The target is the bacterial cation tolerance protein CutA.

Target sequence: MRASHQKIVVVLVTCPTRAAAERLARALVARRLAACANVVPGLTSLFWWKGKLDRCPETLLLLKTTSAGFEPLRRAVLALHPYEVPEIIALPVSAAHPPYRRWVSSSVRAAPSA

Starting minibinder: HQPYVDEDAKTEEQREAALDLRILIFNKNVELFPEAKNEESTQRVVDEVAAKAMKDPEFMKILEKYFPDGDHEEILKRITRNFIEGYLQ

In silico complex, binder last:
């Protein structure tokens, strides 16, 4: 499959603070593991933890990369992320404006062989 | 609160410092991480990364400011191991 026709994904990563999200975003984009990142503060996270319904403020990090680039990105996020079990989930992009899809694909490093 | 991975970082400032240390580890040592394929080779990589970092002013500035009472080389080894174990999953 040609690089210009690679499928792209949006990866969601929840971070404890805006500062942590910005540090992750800068590191990941600089190494071309993601084409771009959006840092979205102002989350209120609700979840069950150790038998209690917990609530905390968090920041959402949105990353755009290729399907093939997800695994290298996931490894980097896991290695950098402050949490033991960070949220790292990929959503497939069912359709994209073709010049944008090409830009994402050309901005991301090819996945290294295992 | 959410469990944080770096046990040495107790304050928010220390957690930000630990993240900065992980970013430095990532940026300066990426070619070494594939060598960590089992426990023996992982420990060797951890020791090598920590030893290099002890001689690097960028690492030492962060450690002296945010972990002044800690054993810096041991802190670096723990952070590096946590980084590598995440990266290789």
């Amino acid at each position: 499959m040609r690089a210009s026709h690679q499928k792209i994904v949006v990866v969601l990563v929840t971070c404890p603070t805006r500062a942590a999200a910005e540090r992750l975003a800068r590191a990941l984009v600089a190494r071309r593991l993601a084409a771009c990142a959006n840092v979205v503060p102002g989350l209120t996270s609700l979840f069950w933890w150790k038998g209690k319904l917990d609530r905390c403020p968090e920041t959402l990090l949105l990353l755009k990369t290729t399907s093939a680039g997800f695994e290298p990105l996931r490894r980097a996020v896991l290695a950098l992320h402050p949490y033991e079990v960070p949220e790292i989930i990929a959503l497939p992009v069912s359709a994209a404006h073709p010049p944008y899809r090409r830009w994402v694909s050309s901005s991301v490093r090819a996945a290294p062989s295992a | 609160h959410q469990p944080y991975v770096d046990e040495d970082a107790k304050t928010e400032e220390q957690r930000e410092a630990a993240l900065d240390l992980r970013i430095l580890i990532f940026n300066k040592n990426v070619e070494l991480f594939p060598e960590a394929k089992n426990e023996e080779s992982t420990q060797r990589v951890v020791d090598e990364v920590a030893a290099k970092a002890m001689k690097d002013p960028e690492f030492m500035k962060i450690l002296e400011k945010y972990f002044p009472d800690g054993d810096h080389e041991e802190i670096l080894k723990r952070i590096t191991r946590n980084f590598i174990e995440g990266y290789l999953q």

All structures and outcomes here are computed rather than measured, so any statement about binding is a prediction from a modeled interface.

## Design 1: G86I

Q: How does G86I, in the binder's fourth helix, compare with the start?

A: It is disfavored by the calculation. Gly86 only grazes the target, whereas isoleucine rests against target Leu78 and Ala79. However, binder Gln89 loses its contacts with target Arg74 and Leu78, and binder Tyr4 leaves target Pro16. The added bulk may disturb more than it contributes. The start remains the current lead.

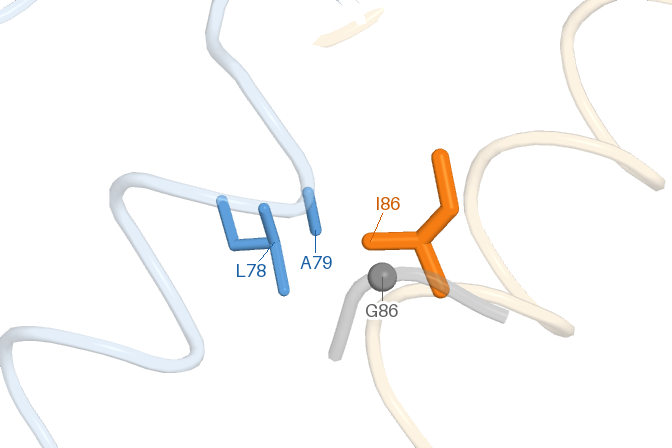
G86I beside target Leu78 and Ala79, with the old side chain gray, the new one orange and target residues blue. Dashes in these pictures mark polar contacts in a single prediction; the text goes by what most predictions agree on, which may be fewer bonds.

## Design 2: N27H+Q89I

Q: What comes of N27H+Q89I, in the binder's first helix and at its C-terminus?

A: The pair is inferior by the score. His27 lies against target Ala27 and Arg31, where asparagine only brushes Arg31. Ile89 keeps glutamine's backbone hydrogen bond to target Arg74 and its contact with Leu78. These contacts do not explain the decline.

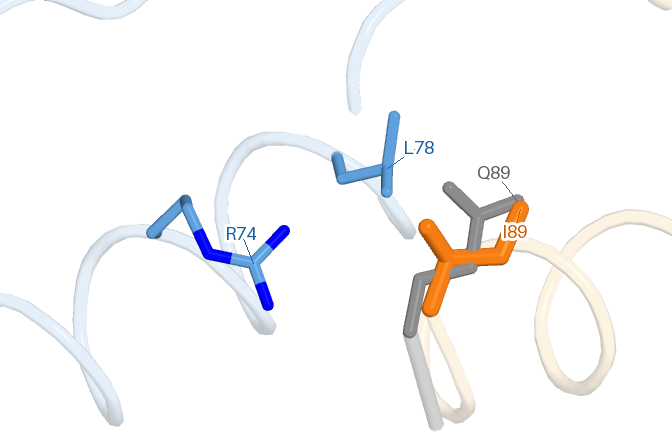
Q89I with target Arg74 and Leu78.

## Design 3: Y4E+E16V

Q: Where does Y4E+E16V rank, changing the binder's N-terminal loop and first helix?

A: The calculation disfavors it. The Tyr4 ring nestles against target Pro16, Pro82 and Tyr83, a patch that glutamate hardly engages. Val16 still touches target Arg23 but, lacking a charge, cannot keep the salt bridge. Either loss could be responsible.

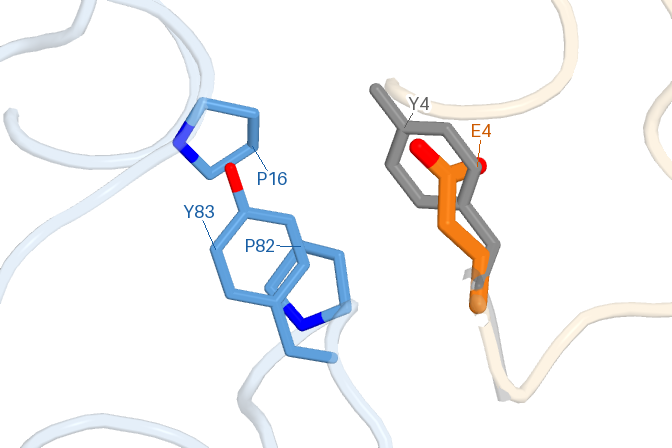
Y4E with target Pro16, Pro82 and Tyr83.

## Design 4: P3H+Y87D

Q: What happens with P3H+Y87D, in the binder's N-terminal loop and fourth helix?

A: This design is far inferior by the score. His3 keeps the backbone hydrogen bond with target Glu84 and adds another bond to it, but gives up proline's contact with target Trp49. Asp87 scarcely reaches target Arg75, Ala76 and Ala79, which tyrosine covers. Binder Leu19, Ile23 and Phe26 also lose some packing. A short acid probably suits that alanine surface poorly, though the swaps are not tested separately.

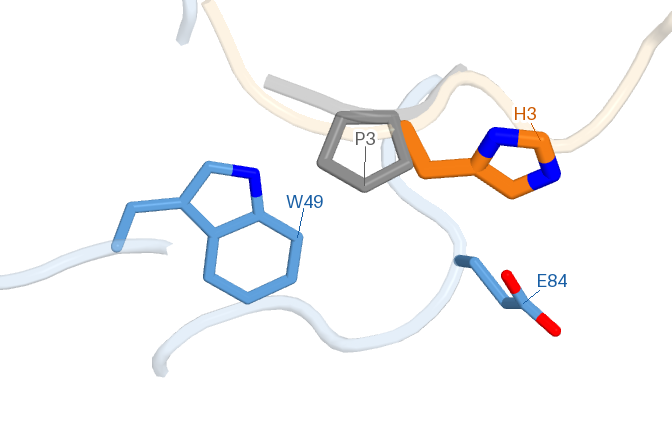
P3H with target Trp49 and Glu84.

## Design 5: E7K

Q: How does E7K, a charge reversal in the binder's N-terminal loop, fare?

A: It is favored by the calculation. Glu7 has no stable partner, while Lys7 forms a salt bridge with target Glu84. Binder His1 also gains contact with target Cys56. Replacing a like charge with an opposite one near Glu84 is the likely benefit. This design becomes the current lead, and E7K is carried forward.

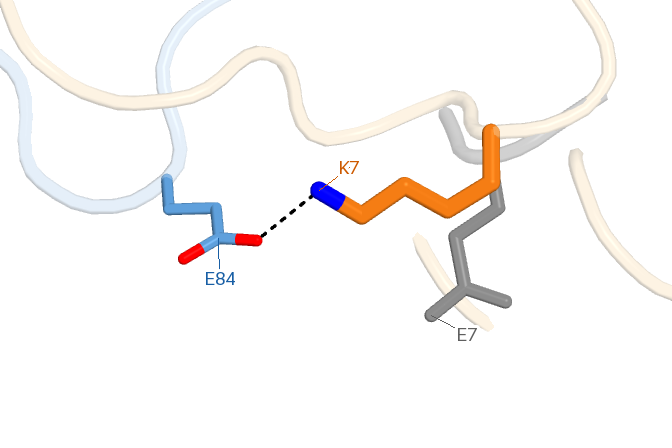
E7K with target Glu84.

## Design 6: F83H+L88A

Q: What does F83H+L88A, within the binder's fourth helix, do to the current lead?

A: The result is strongly disfavored by the calculation. Phe83 sits against target Ala79 and Leu80; histidine stays on Ala79, hydrogen bonding to its backbone, but leaves Leu80. Ala88 lacks leucine's backbone hydrogen bond to target Arg75. Nearby packing shifts too, with binder Leu19 leaving target Leu80 and binder Tyr87 leaving target Ala76. The cost cannot be assigned to either swap.

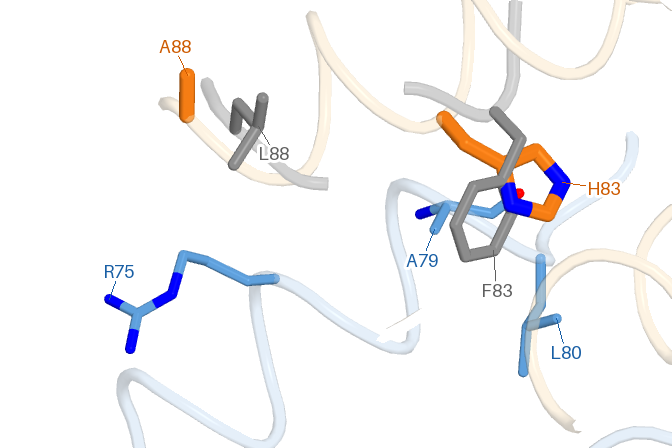
F83H+L88A with target Arg75, Ala79 and Leu80.

## Design 7: L19E+R22L

Q: What follows from L19E+R22L in the binder's first helix?

A: By the score, it is far inferior, and it has no reliable modeled position on the target. In the current lead, Leu19 fits among target Ala20, Arg23 and Leu80, while Arg22 lies along Leu80 and hydrogen bonds to the backbone of target Ala79. Putting a charge at a packed site and removing a hydrogen bond donor could both hurt.

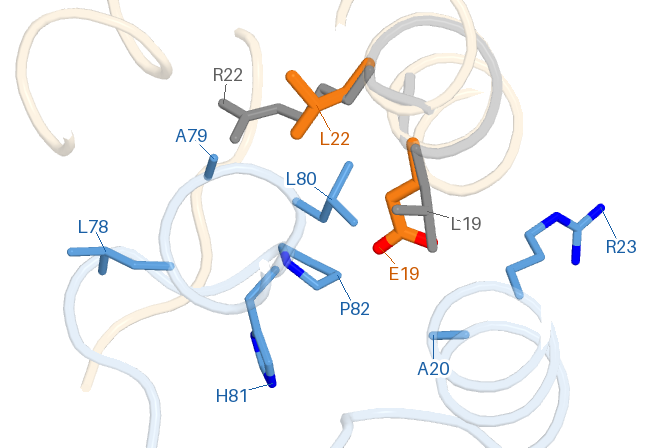
L19E+R22L laid onto the earlier design's pose, near target Ala20, Arg23, Ala79 and Leu80.

## Design 8: P3R

Q: How does P3R, in the binder's N-terminal loop, compare?

A: It is about level by the score. Like proline, arginine touches target Trp49 and pairs its backbone with that of Glu84, although packing against Glu84 goes and binder His1 and Gln2 lose contacts. Proline itself therefore seems dispensable here. The current lead keeps Pro3.

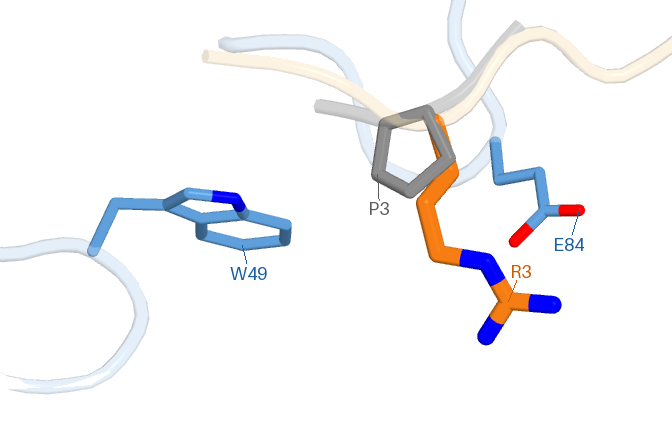
P3R with target Trp49 and Glu84.

## Design 9: R22V

Q: What is the effect of R22V alone, in the binder's first helix?

A: The calculation strongly disfavors it and cannot place the binder with confidence. Arg22 offers both a long nonpolar stem for target Leu80 and a polar tip for the backbone of target Ala79, near the end of a helix. Valine has neither the reach nor the donor group, which probably accounts for the drop.

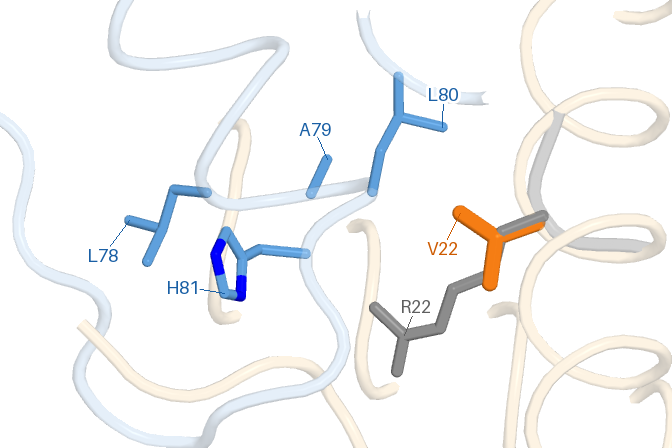
R22V laid onto the earlier design's pose, near target Leu78, Ala79, Leu80 and His81.

## Design 10: H1G

Q: Where does H1G, at the binder's N-terminus, leave the design?

A: It is neither favored nor disfavored. Histidine's contacts with target Cys56 and Tyr83 give way to a hydrogen bond from the glycine backbone to target Asp54. The chain end seems able to trade one interaction for another, and the current lead stands.

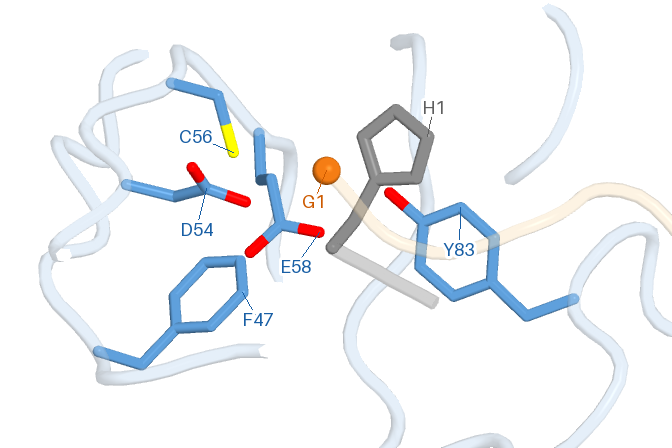
H1G with target Phe47, Asp54, Cys56, Glu58 and Tyr83.

## Design 11: F26I

Q: How does the calculation treat F26I in the binder's first helix?

A: It is heavily disfavored, with no dependable arrangement of the complex. Phe26 spans target Arg31, Leu33, Ala76 and Leu80. Isoleucine is also hydrophobic, but shorter and branched, suggesting that this surface needs the reach and flat shape of the ring.

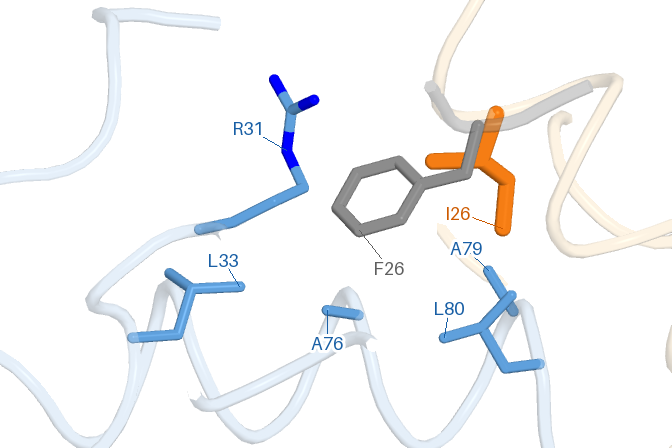
F26I laid onto the earlier design's pose, near target Arg31, Leu33, Ala76, Ala79 and Leu80.

## Design 12: D20R

Q: How does D20R, a charge reversal in the binder's first helix, fare?

A: It is far inferior by the score, and its placement on the target is uncertain. Asp20 forms a salt bridge with target Arg23. An arginine here would set two positive charges side by side, presumably turning attraction into repulsion.

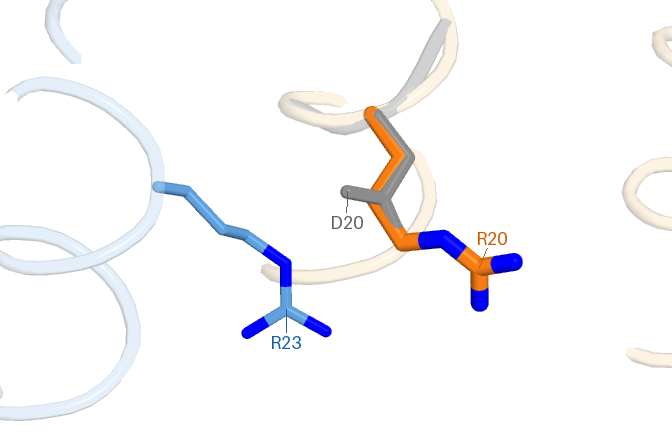
D20R laid onto the earlier design's pose, near target Arg23.

## Design 13: E16Q

Q: What happens when E16Q removes a charge from the binder's first helix?

A: The score is essentially unchanged. In the current lead, Glu16 only skims target Ala19 and Arg23, without the salt bridge seen at the start, so there may be little to lose. Glutamine settles against Arg23, but the swap is not kept.

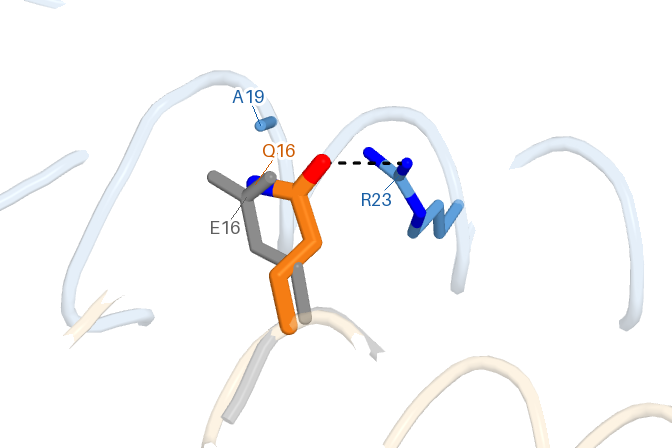
E16Q with target Ala19 and Arg23.

## Design 14: Y4V

Q: Where does Y4V, in the binder's N-terminal loop, rank?

A: The calculation disfavors it by a wide margin. Tyrosine's packing against target Pro16, Pro82 and Tyr83 shrinks to glancing contact with Pro82 and Glu84, and binder His1 loses its partners. Aromatic rings often pair well with prolines, and the results with both valine and glutamate suggest that this ring anchors the loop.

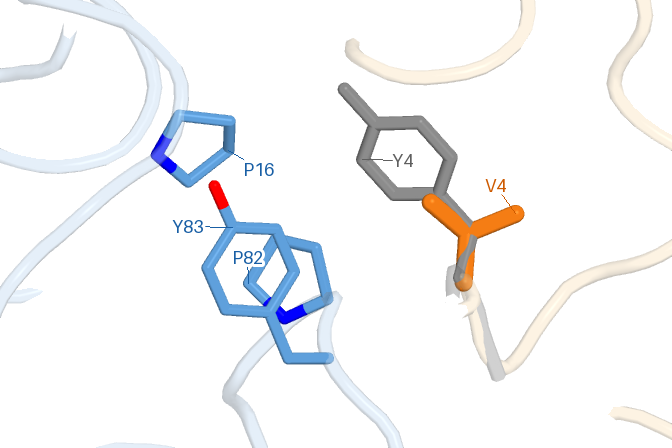
Y4V with target Pro16, Pro82 and Tyr83.

## Design 15: P3L+P34Y

Q: What comes of P3L+P34Y, replacing prolines in the binder's N-terminal loop and first helix?

A: The pair is far inferior by the score and yields no trustworthy model of the complex. In the current lead, Pro3 meets target Trp49 and Glu84, while Pro34 has no lasting target contact. Since position 3 tolerates arginine, Pro34 may matter for the binder's own shape, but a poor fit of Leu3 is also possible.

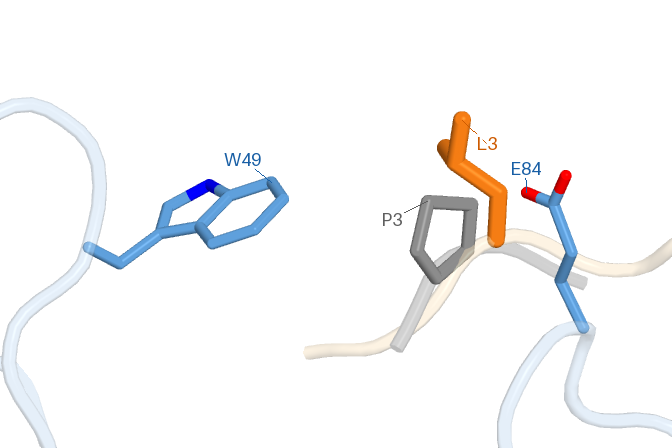
P3L with target Trp49 and Glu84.

## Design 16: P3K+Y87P

Q: How does P3K+Y87P, in the binder's N-terminal loop and fourth helix, compare?

A: It is strongly disfavored by the calculation. Lys3 holds on to target Glu84 but not Trp49. Pro87 still touches target Arg75 and Ala79, yet loses tyrosine's contact with Ala76 and its backbone hydrogen bond to Arg75. Proline may also distort the helix. As in Design 4, losing Tyr87 is a plausible cause, though both designs also lose the Trp49 contact.

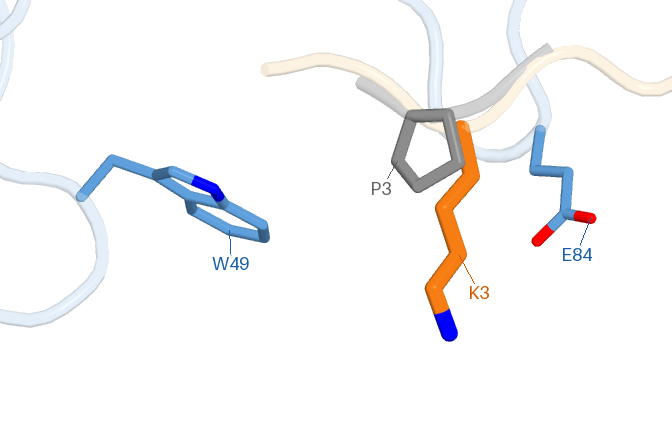
P3K with target Trp49 and Glu84.

## Design 17: E16D+F83D

Q: What follows from E16D+F83D, in the binder's first and fourth helices?

A: This design is superior by the score and becomes the current lead. Asp16 turns glutamate's faint contact into packing and a salt bridge with target Arg23. Asp83 only brushes target Ala79, giving up phenylalanine's packing there and on Leu80. Meanwhile, binder Ile23 reaches target Leu80, and binder Arg22 adds a hydrogen bond to the backbone of target His81. These gains may outweigh the lost packing, but neither swap can be credited alone.

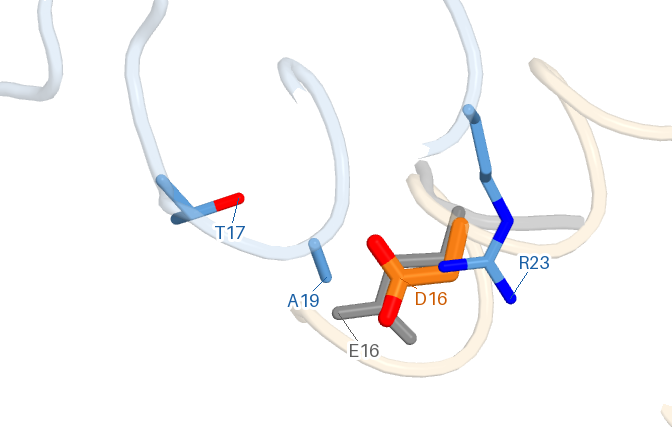
E16D with target Thr17, Ala19 and Arg23.

## What the predictions favor

The best design overall carries E7K+E16D+F83D. It is far superior to the start by the score, and its interface is predicted with confidence.

Final sequence: HQPYVDKDAKTEEQRDAALDLRILIFNKNVELFPEAKNEESTQRVVDEVAAKAMKDPEFMKILEKYFPDGDHEEILKRITRNDIEGYLQ

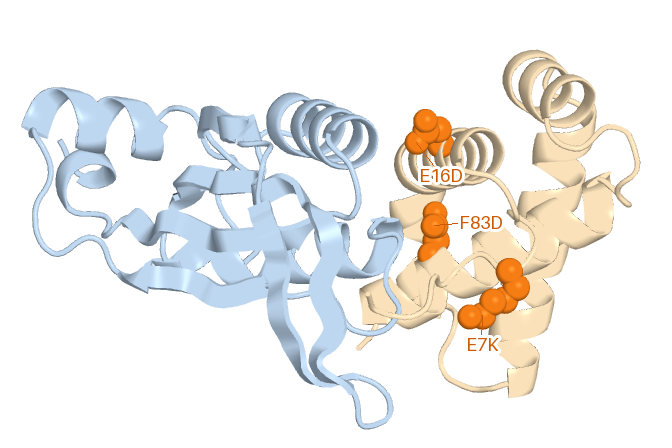
The whole final complex, with the target pale blue, the binder pale orange and the E7K+E16D+F83D side chains as orange spheres.

The predictions favor a binder that covers the target's helical surface around Ala76, Ala79 and Leu80 while laying a loop along Pro82 to Glu84. Single swaps give the clearest guidance: aromatic rings at binder positions 4 and 26, a long hydrogen bond donor like Arg22, an acid at 20 facing target Arg23, and a positive charge at 7 facing target Glu84. Combined swaps offer weaker support for the binder's nonpolar Leu19, aromatic Tyr87 and short, acidic Asp16. Binder Pro3 and Val5 supply backbone hydrogen bonds along the loop, while position 1 has some latitude and position 83 need not be aromatic.

The predictions argue against putting smaller branched side chains at binder positions 4, 22 or 26, a positive charge at 20, or isoleucine's bulk at 86.